Designing an antibody Fv against a DUF4352 protein

The target is a DUF4352 domain-containing protein from Myxococcota.

Target sequence: MGFFKDLKNKVTGGAATVHVQVPSARRGQAVAVNVQATAKANGKVNAVYLLVRGTETCEVKDNDHQDAKMKDEKVRGRKISFENRITIAGAQEIKEGQTYNWEGVLELPSNVNPSFNGTMIDHEWELQAGLDMAGNDPDSGWQTFQVS

Starting Fv, with heavy (H:) and light (L:) chains each numbered sequentially: VH: QVQLQQSDAELVKPGASVKISCKASGYTFTFRGMHWAKQKPEQGLEWIGYIRPWDGKTKYNEKFKGKATLTADKSSSTAYMQLNSLTSEDSAVYFCKRKGQKHWGQGTTLTVSS VL: DIQMTQSPASLSVSVGETVTITCRASENIDDALAWYQQKQGKSPQLLVYAADKLADGVPSRFSGSGSGTQYSLKINSLQSEDFGSYYCQHSFTTVTTFGGGTRLEIK

Predicted starting complex, target first:
Amino acid sequence: MGFFKDLKNKVTGGAATVHVQVPSARRGQAVAVNVQATAKANGKVNAVYLLVRGTETCEVKDNDHQDAKMKDEKVRGRKISFENRITIAGAQEIKEGQTYNWEGVLELPSNVNPSFNGTMIDHEWELQAGLDMAGNDPDSGWQTFQVS
Amino acid sequence: QVQLQQSDAELVKPGASVKISCKASGYTFTFRGMHWAKQKPEQGLEWIGYIRPWDGKTKYNEKFKGKATLTADKSSSTAYMQLNSLTSEDSAVYFCKRKGQKHWGQGTTLTVSS
Amino acid sequence: DIQMTQSPASLSVSVGETVTITCRASENIDDALAWYQQKQGKSPQLLVYAADKLADGVPSRFSGSGSGTQYSLKINSLQSEDFGSYYCQHSFTTVTTFGGGTRLEIK
Repeated sequence: MGFFKDLKNKVTGGAATVHVQVPSARRGQAVAVNVQATAKANGKVNAVYLLVRGTETCEVKDNDHQDAKMKDEKVRGRKISFENRITIAGAQEIKEGQTYNWEGVLELPSNVNPSFNGTMIDHEWELQAGLDMAGNDPDSGWQTFQVS
Repeated sequence: QVQLQQSDAELVKPGASVKISCKASGYTFTFRGMHWAKQKPEQGLEWIGYIRPWDGKTKYNEKFKGKATLTADKSSSTAYMQLNSLTSEDSAVYFCKRKGQKHWGQGTTLTVSS
Repeated sequence: DIQMTQSPASLSVSVGETVTITCRASENIDDALAWYQQKQGKSPQLLVYAADKLADGVPSRFSGSGSGTQYSLKINSLQSEDFGSYYCQHSFTTVTTFGGGTRLEIK
């Protein structure tokens, strides 16, 4: 019992495995986001949450002709264009071996940039679900999704 | 790489207030909570409290209620701790620490000169 | 609140010896226990998390063990760079506490 419990804690850094399922989203419209967790230990969850971010990346050529080296030099930039944390469920307890499901609502502002892949600029959207617990939070990791 | 950069050491008079800052980089500031701890010379670490930067909610060690006030500024990715009504007992090194177990600020030394 | 009792408060030992530091929690903390090393003038550095898991880059001469309310940090074959202070901390609840610390001095 204790041996396998210790191994579970190593794998997740916490008390659960977490998965998230998000459909494509449209700016200014609500979309359902489904979160599932399987408890690997008993624990208190203070909240279930979503993390949402948009990331803009660019790649341009350096046009400084006084650079004696060369033409294939590239300049890259990266910036977080949007970030938000959304609580989708409140405090509750979880019990080892049980599976829990929550539905959250994601509504992105109408004035953010959509997902797109341009010649010089890409814009990507990512979402992560997590359980707010003492110590480390179990989470789903980042998942890319489309925003139009 | 996660980095927590705290404000410089402070020398202050008894009865004053001080505000210590903790600027976060290498992660999204509003995605994780922030702890604060106190360490007096020749004494161990004491937990002061916790703030959630996404909504500003706090939880305090009872010993520090009224002494410490935790705030967070999303736009600058900076957590703050204000200490009021300073006495020589408040002379210590103060740390911020991101929720989890690994990431600490470098510490801010506060000296309250009587 | 959960109280952490750490012992011993200090140790004076020689290079090459084996050291054990203990922490006792006032109630079950279910392996939610970390060990930190702190050098003078520096912030604490994580050694062990989840009671027995070694943090990245920590030498294998360090090990953690225990369960329930009783936890230990062991340092085998002590090296001169191991002197300093050691702290345990529980993360079982948001209100967290540290052990009182152990100062490890090289004889």

All structures and effects on binding here are computed, and none has been measured by experiment.

1. Problem: H:F31 in CDR-H1 packs against target L51, E83 and W142, and its backbone hydrogen-bonds to R85. H:G100 grazes target G135 and N136, and L:T93 grazes A134. Can we make H:F31→L, H:G100→F and L:T93→W without losing binding?

Solution: No, predicted binding drops, and no reliable pose emerges. Losing the aromatic ring at H:31 or crowding the target's loop could each be responsible.

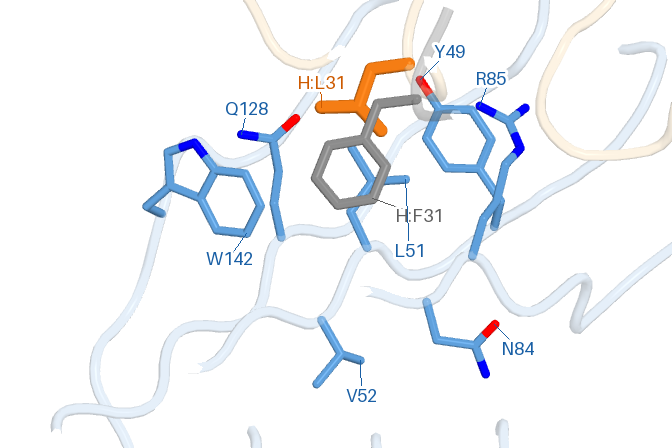
H:F31→L overlaid on the earlier pose near target L51, R85 and W142, with the old side chain gray, the new one orange and target residues blue. Throughout, dashed lines are the polar contacts of just the one model drawn; some don't hold up in repeat predictions, and the text doesn't count them.

2. Problem: H:T28 rests against target E83, while L:S91 in CDR-L3 shares a backbone hydrogen bond with target G135. Do H:T28→M and L:S91→N hurt binding?

Solution: Yes, they are predicted to hurt, and the complex cannot be modelled confidently. Both swaps enlarge a small hydroxyl-bearing residue, which may disturb a close fit at either site.

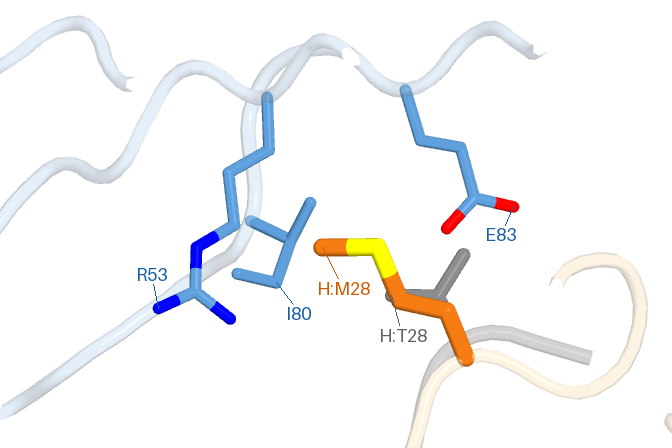
H:T28→M beside target R53, I80 and E83.

3. Problem: L:D52 has no steady target contact, L:S91 bonds to the backbone of target G135, and L:F92 brushes A134. Is the variant with L:D52→Y, L:S91→G and L:F92→L affinity-enhancing, affinity-reducing or neutral?

Solution: Affinity-reducing, by prediction, with its placement uncertain. Changing neighboring residues may loosen CDR-L3, though the swaps cannot be judged separately here.

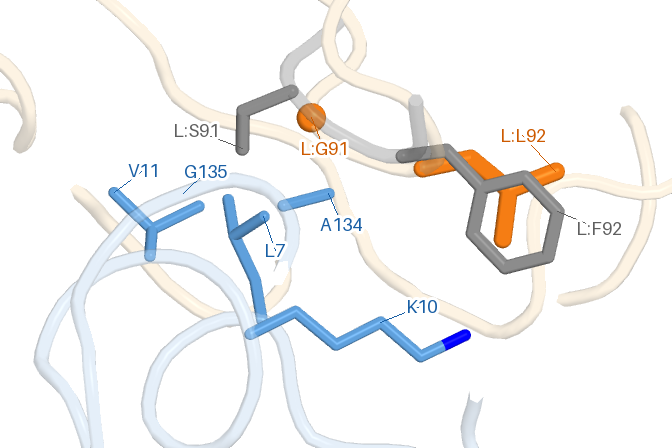
L:S91→G and L:F92→L with target L7, K10, V11, A134 and G135.

4. Problem: H:Q101 in CDR-H3 only just reaches target N136. How is binding affected by H:Q101→Y?

Solution: Positively, in the model. The tyrosine packs against N136, and its broad ring probably supplies contact surface that the flexible glutamine does not. This variant replaces the starting design as the incumbent, the best so far.

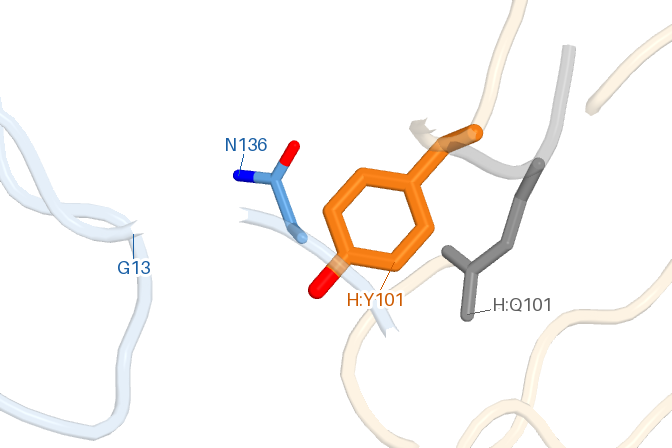
H:Q101→Y beside target G13 and N136.

5. Problem: H:F31 lies against target L51, E83, N84 and W142, with its backbone bonded to R85, and H:Y101 leans on target N136. Are H:F31→I and H:Y101→H harmful or helpful?

Solution: Very harmful, the prediction says, and no dependable pose remains. Both replacements are smaller, and branched isoleucine may fit poorly where a flat ring sits, but either swap could explain the loss.

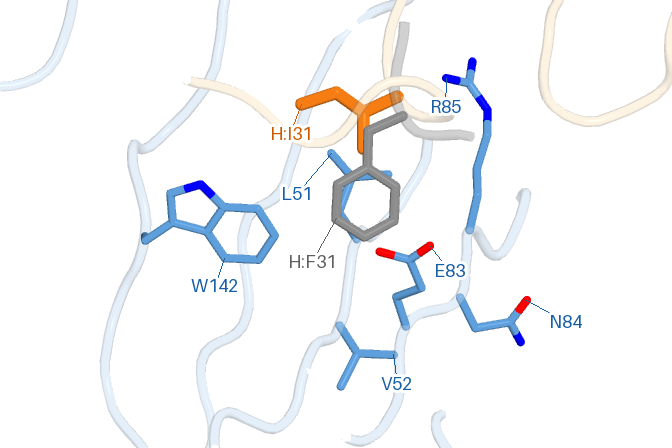
H:F31→I among target L51, E83, N84, R85 and W142.

6. Problem: H:Y101 packs against target N136, and L:T94 skims target A134. How should we rate H:Y101→F with L:T94→K?

Solution: Most likely very harmful to predicted binding. The pose becomes uncertain, so contacts cannot tell us whether the missing hydroxyl or the added positive charge is at fault.

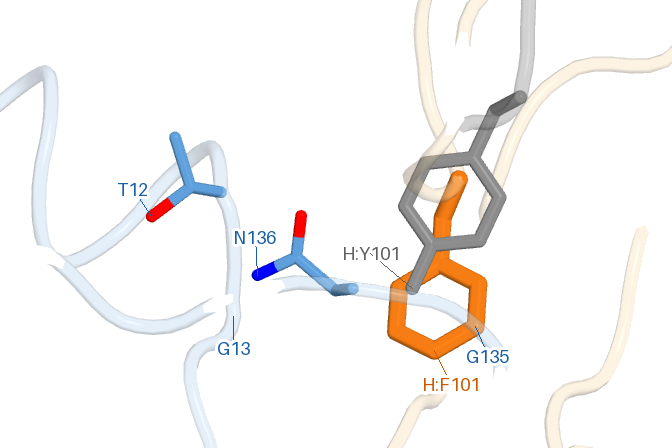
H:Y101→F near target T12, G13, G135 and N136.

7. Problem: H:G100 lightly touches target G135 and N136, and L:S91 makes its backbone bond to G135. Can we make H:G100→P and L:S91→T without worrying about binding?

Solution: No, predicted binding falls sharply, leaving no trustworthy pose. Proline restricts the backbone and threonine adds a branch, so either might distort a binder loop facing target G135.

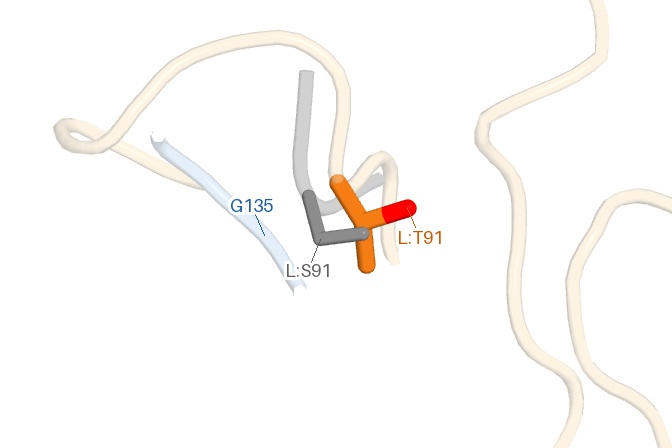
L:S91→T overlaid on the earlier pose beside target G135.

8. Problem: L:T94 in CDR-L3 makes only glancing contact with target A134. Does L:T94→D hurt binding?

Solution: Yes, modelled binding worsens. Yet the aspartate hydrogen-bonds to target N46, and L:Y49 gains packing against target G13. These contacts do not explain the decline; a new hydrogen bond need not be a net gain.

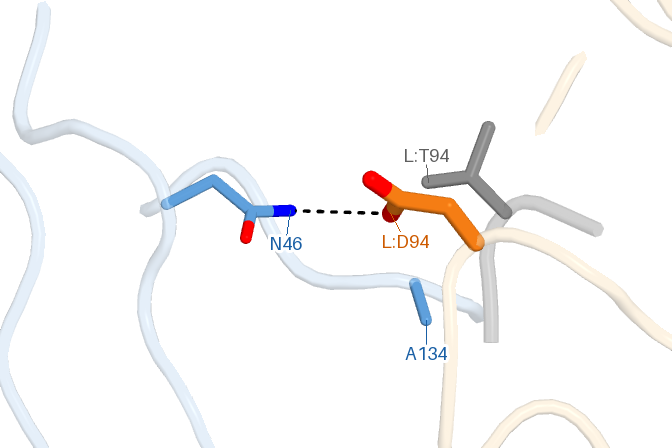
L:T94→D with target N46 and A134.

9. Problem: H:T30 in CDR-H1 sits at the fringe of target E83 and R85. Would you class H:T30→R as affinity-enhancing, affinity-reducing or neutral?

Solution: Strongly affinity-reducing, as computed, with no well-defined pose. Although E83 offers an opposite charge, the long arginine may crowd this strand or be repelled by R85.

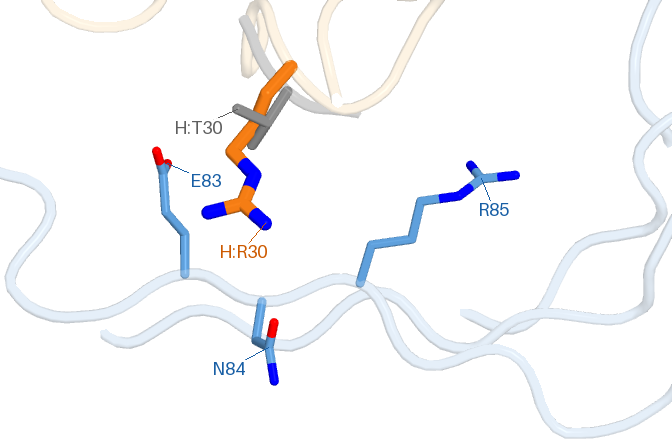
H:T30→R beside target E83, N84 and R85.

10. Problem: H:K99 in CDR-H3 forms salt bridges with target D132 and D137 and a hydrogen bond to the M133 backbone. H:T28 packs against target E83, and L:S91 bonds to G135. How is binding affected by H:T28→S, H:K99→Y and L:S91→R?

Solution: Very negatively, by prediction, and the Fv cannot be placed reliably. Tyrosine cannot replace lysine's charge between the aspartates, which is a plausible cause, though the other swaps may contribute.

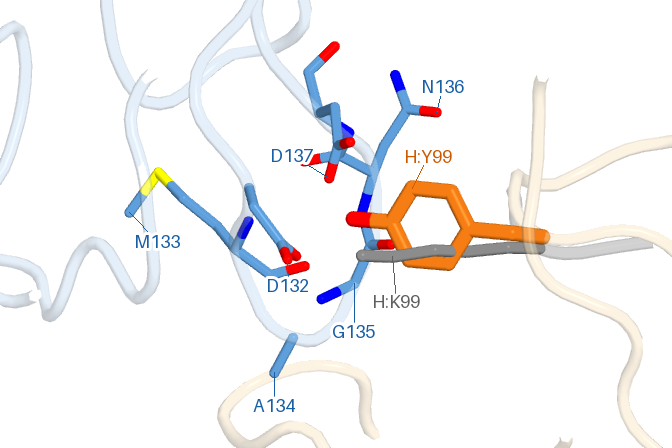
H:K99→Y overlaid on the earlier pose beside target D132 through D137.

11. Problem: L:S91 contacts target G135 from backbone to backbone. Is L:S91→G, on its own, harmful or helpful?

Solution: Apparently very harmful to modelled binding, and the pose is no longer dependable. Glycine could make the same backbone bond, so serine probably helps by shaping CDR-L3. That fits the poor predictions for asparagine, threonine and arginine here too, although those came with other swaps.

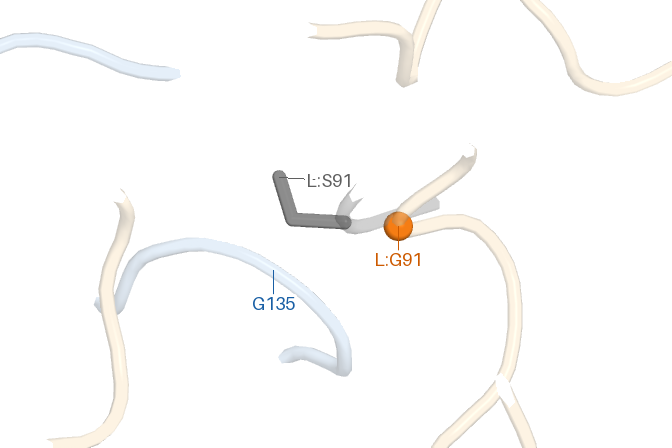
L:S91→G beside target G135.

12. Problem: H:G100 grazes target G135 and N136, while L:A50 and L:K53 in CDR-L2 have no steady target contact. How should we rate H:G100→Q, L:A50→F and L:K53→E?

Solution: Most likely beneficial, as predicted binding improves, and all three enter the incumbent. The pose shifts. H:Q100 packs against target N136 and D137 and hydrogen-bonds to D139 and the D137 backbone. L:F50 covers target G14, A15 and A41, and L:E53 forms a salt bridge with K40. H:R32 also gains a hydrogen bond to target Y49 and a salt bridge with D137.

Glutamine can donate hydrogen bonds to an acidic loop, unlike the phenylalanine and proline tried earlier, while a ring can lie close against glycine and alanine. The credit belongs to the set.

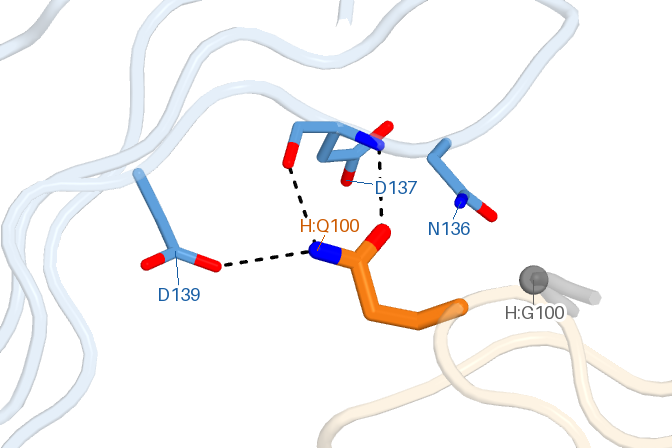
H:G100→Q with target N136, D137 and D139.

13. Problem: H:R52 in CDR-H2 just reaches target D132, L:D30 in CDR-L1 brushes target A41 and N42, and L:T94 brushes A134. Can we make H:R52→K, L:D30→S and L:T94→D without losing binding?

Solution: Yes, predicted binding improves, and the incumbent takes all three. H:K52 forms a salt bridge with target D132. L:S30 still only brushes A41 and N42, L:D94 grazes N46 and A134, and L:S91 loses its bond to G135. The salt bridge is a plausible source of the gain, since L:T94→D alone was unfavorable in step 8, but it is not tested separately.

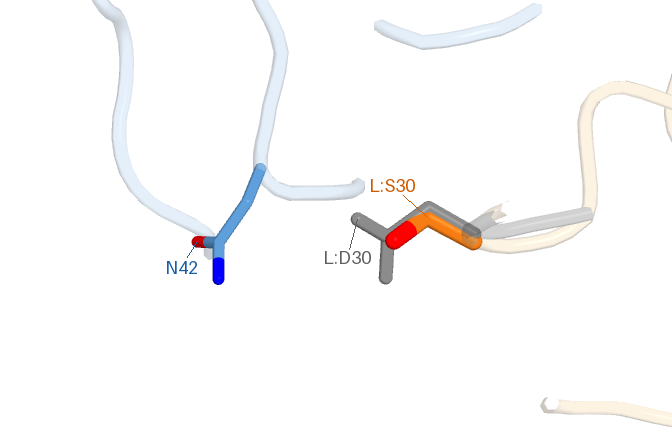
L:D30→S beside target N42.

14. Problem: H:F31 now packs against target L51, E83, N84, R85 and W142 and keeps its backbone bond to R85. L:T93 skims target A134. Do H:F31→L and L:T93→M hurt binding?

Solution: Yes, predicted binding suffers greatly. Leucine keeps the backbone bond but packs only against L51. L:M93 still skims A134, and H:H103 gains contact with target N9. The lost ring is the likeliest cause, consistent with steps 1 and 5, although H:F31 never changes alone.

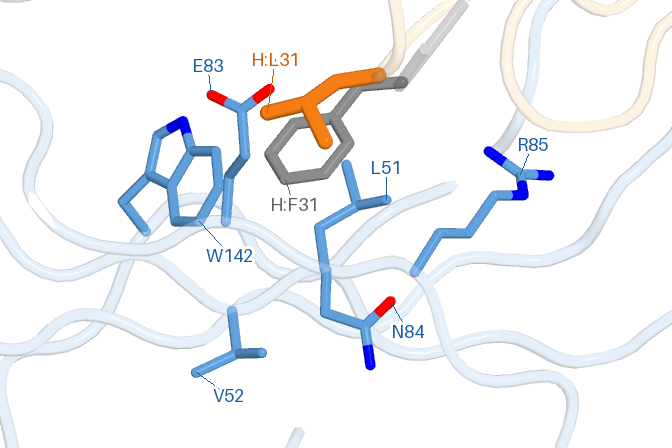
H:F31→L among target L51, E83, N84, R85 and W142.

15. Problem: H:Y101 by now only grazes target N136 and D139, and the framework residue L:Y49 packs against target G13. Is H:Y101→N with L:Y49→L affinity-enhancing, affinity-reducing or neutral?

Solution: Affinity-enhancing, in the model, and both swaps join the incumbent. The pose shifts, and H:N101 hydrogen-bonds to target N136 through both backbone and side chain. L:L49 packs against target V11 and N136, and H:K99 gains packing on G135. With the tyrosine's earlier packing already gone, a compact amide may suit N136 better, while leucine offers V11 a nonpolar partner. Their separate shares are unknown.

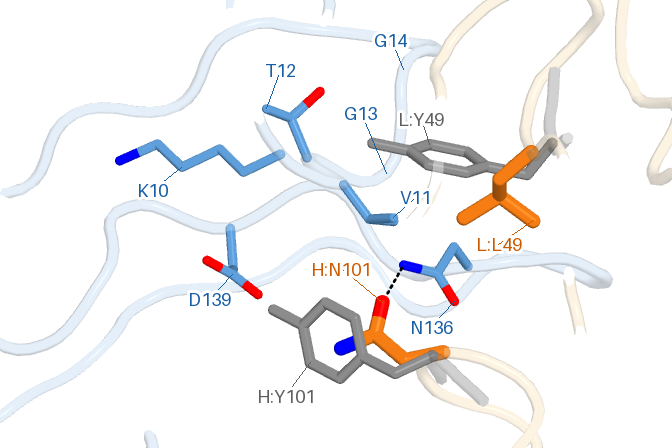
L:Y49→L and H:Y101→N with target K10 through G14, N136 and D139.

16. Problem: H:W54 in CDR-H2 lies against target R85, and L:A51 has no steady target contact. How is binding affected by H:W54→M and L:A51→L?

Solution: Negatively, by prediction. Methionine still packs against R85, and L:L51 finds no steady partner. The pose shifts, costing H:K99 its packing on target G135 and H:N101 its backbone bond to N136. Tryptophan's ring may suit arginine better, or the bulkier leucine may nudge CDR-L2.

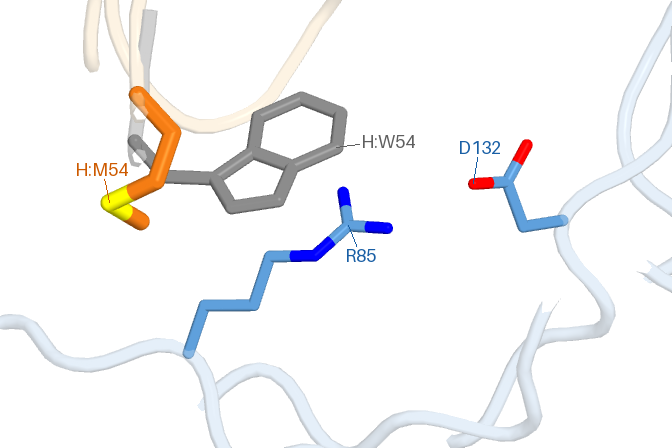
H:W54→M with target R85 and D132.

17. Problem: L:E53 forms a salt bridge with target K40 and hydrogen-bonds to the side chain and backbone of T12. L:S30 brushes target A41 and N42, and L:L54 brushes K10 and V11. Are L:S30→Y, L:E53→L and L:L54→Y harmful or helpful?

Solution: Neither, apparently, as predicted binding is about the same, and the incumbent stays. L:L53 gives up the polar bonds and only skims target V11 through G14. Meanwhile L:Y30 packs against target N42, L:Y54 against K8, and L:F92 against K44. The new packing may offset the lost bonds.

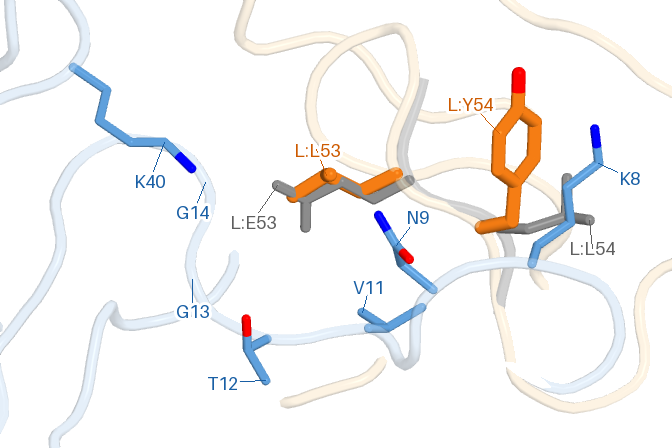
L:E53→L and L:L54→Y with target K8, N9, V11 through G14 and K40.

The best design is the incumbent from step 15, with a confidently modelled interface and far better predicted binding than the start. It carries H:R52→K, H:G100→Q, H:Q101→N, L:D30→S, L:Y49→L, L:A50→F, L:K53→E and L:T94→D.

Final sequence: VH: QVQLQQSDAELVKPGASVKISCKASGYTFTFRGMHWAKQKPEQGLEWIGYIKPWDGKTKYNEKFKGKATLTADKSSSTAYMQLNSLTSEDSAVYFCKRKQNKHWGQGTTLTVSS VL: DIQMTQSPASLSVSVGETVTITCRASENISDALAWYQQKQGKSPQLLVLFADELADGVPSRFSGSGSGTQYSLKINSLQSEDFGSYYCQHSFTDVTTFGGGTRLEIK

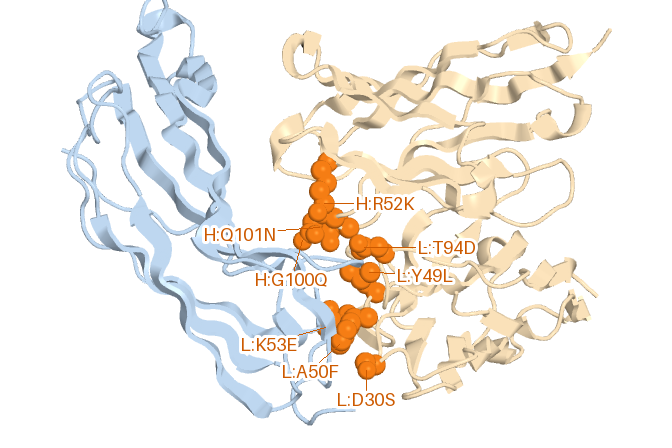
The whole final complex, with the target pale blue, the binder pale orange and side chains that differ from the start as orange spheres.

What, then, does this target want from a binder? Around target D132 to D139, the predictions favor positive charges and amides: H:K99 between D132 and D137, H:K52 at D132, H:R32 at D137, H:Q100 bonding to D137 and D139, and H:N101 bonding to N136. On the target's strands they favor aromatic rings, with H:F31 across L51, E83 to R85 and W142, and H:W54 against R85, alongside the small H:T28 at E83.

Along target V11 to A15, the predictions favor nonpolar packing from L:L49 and L:F50. L:E53 complements target T12 and K40, though it appears replaceable when packing is added elsewhere. Many of these preferences rest on combined swaps.

The clearest things to avoid, each unfavorable alone, are glycine in place of L:S91 and arginine at H:30. Aspartate at L:94 is also unfavorable alone, despite being carried forward with other swaps. With less certainty, the predictions argue against an aliphatic residue at H:31, losing the charge at H:99, and phenylalanine or proline at H:100.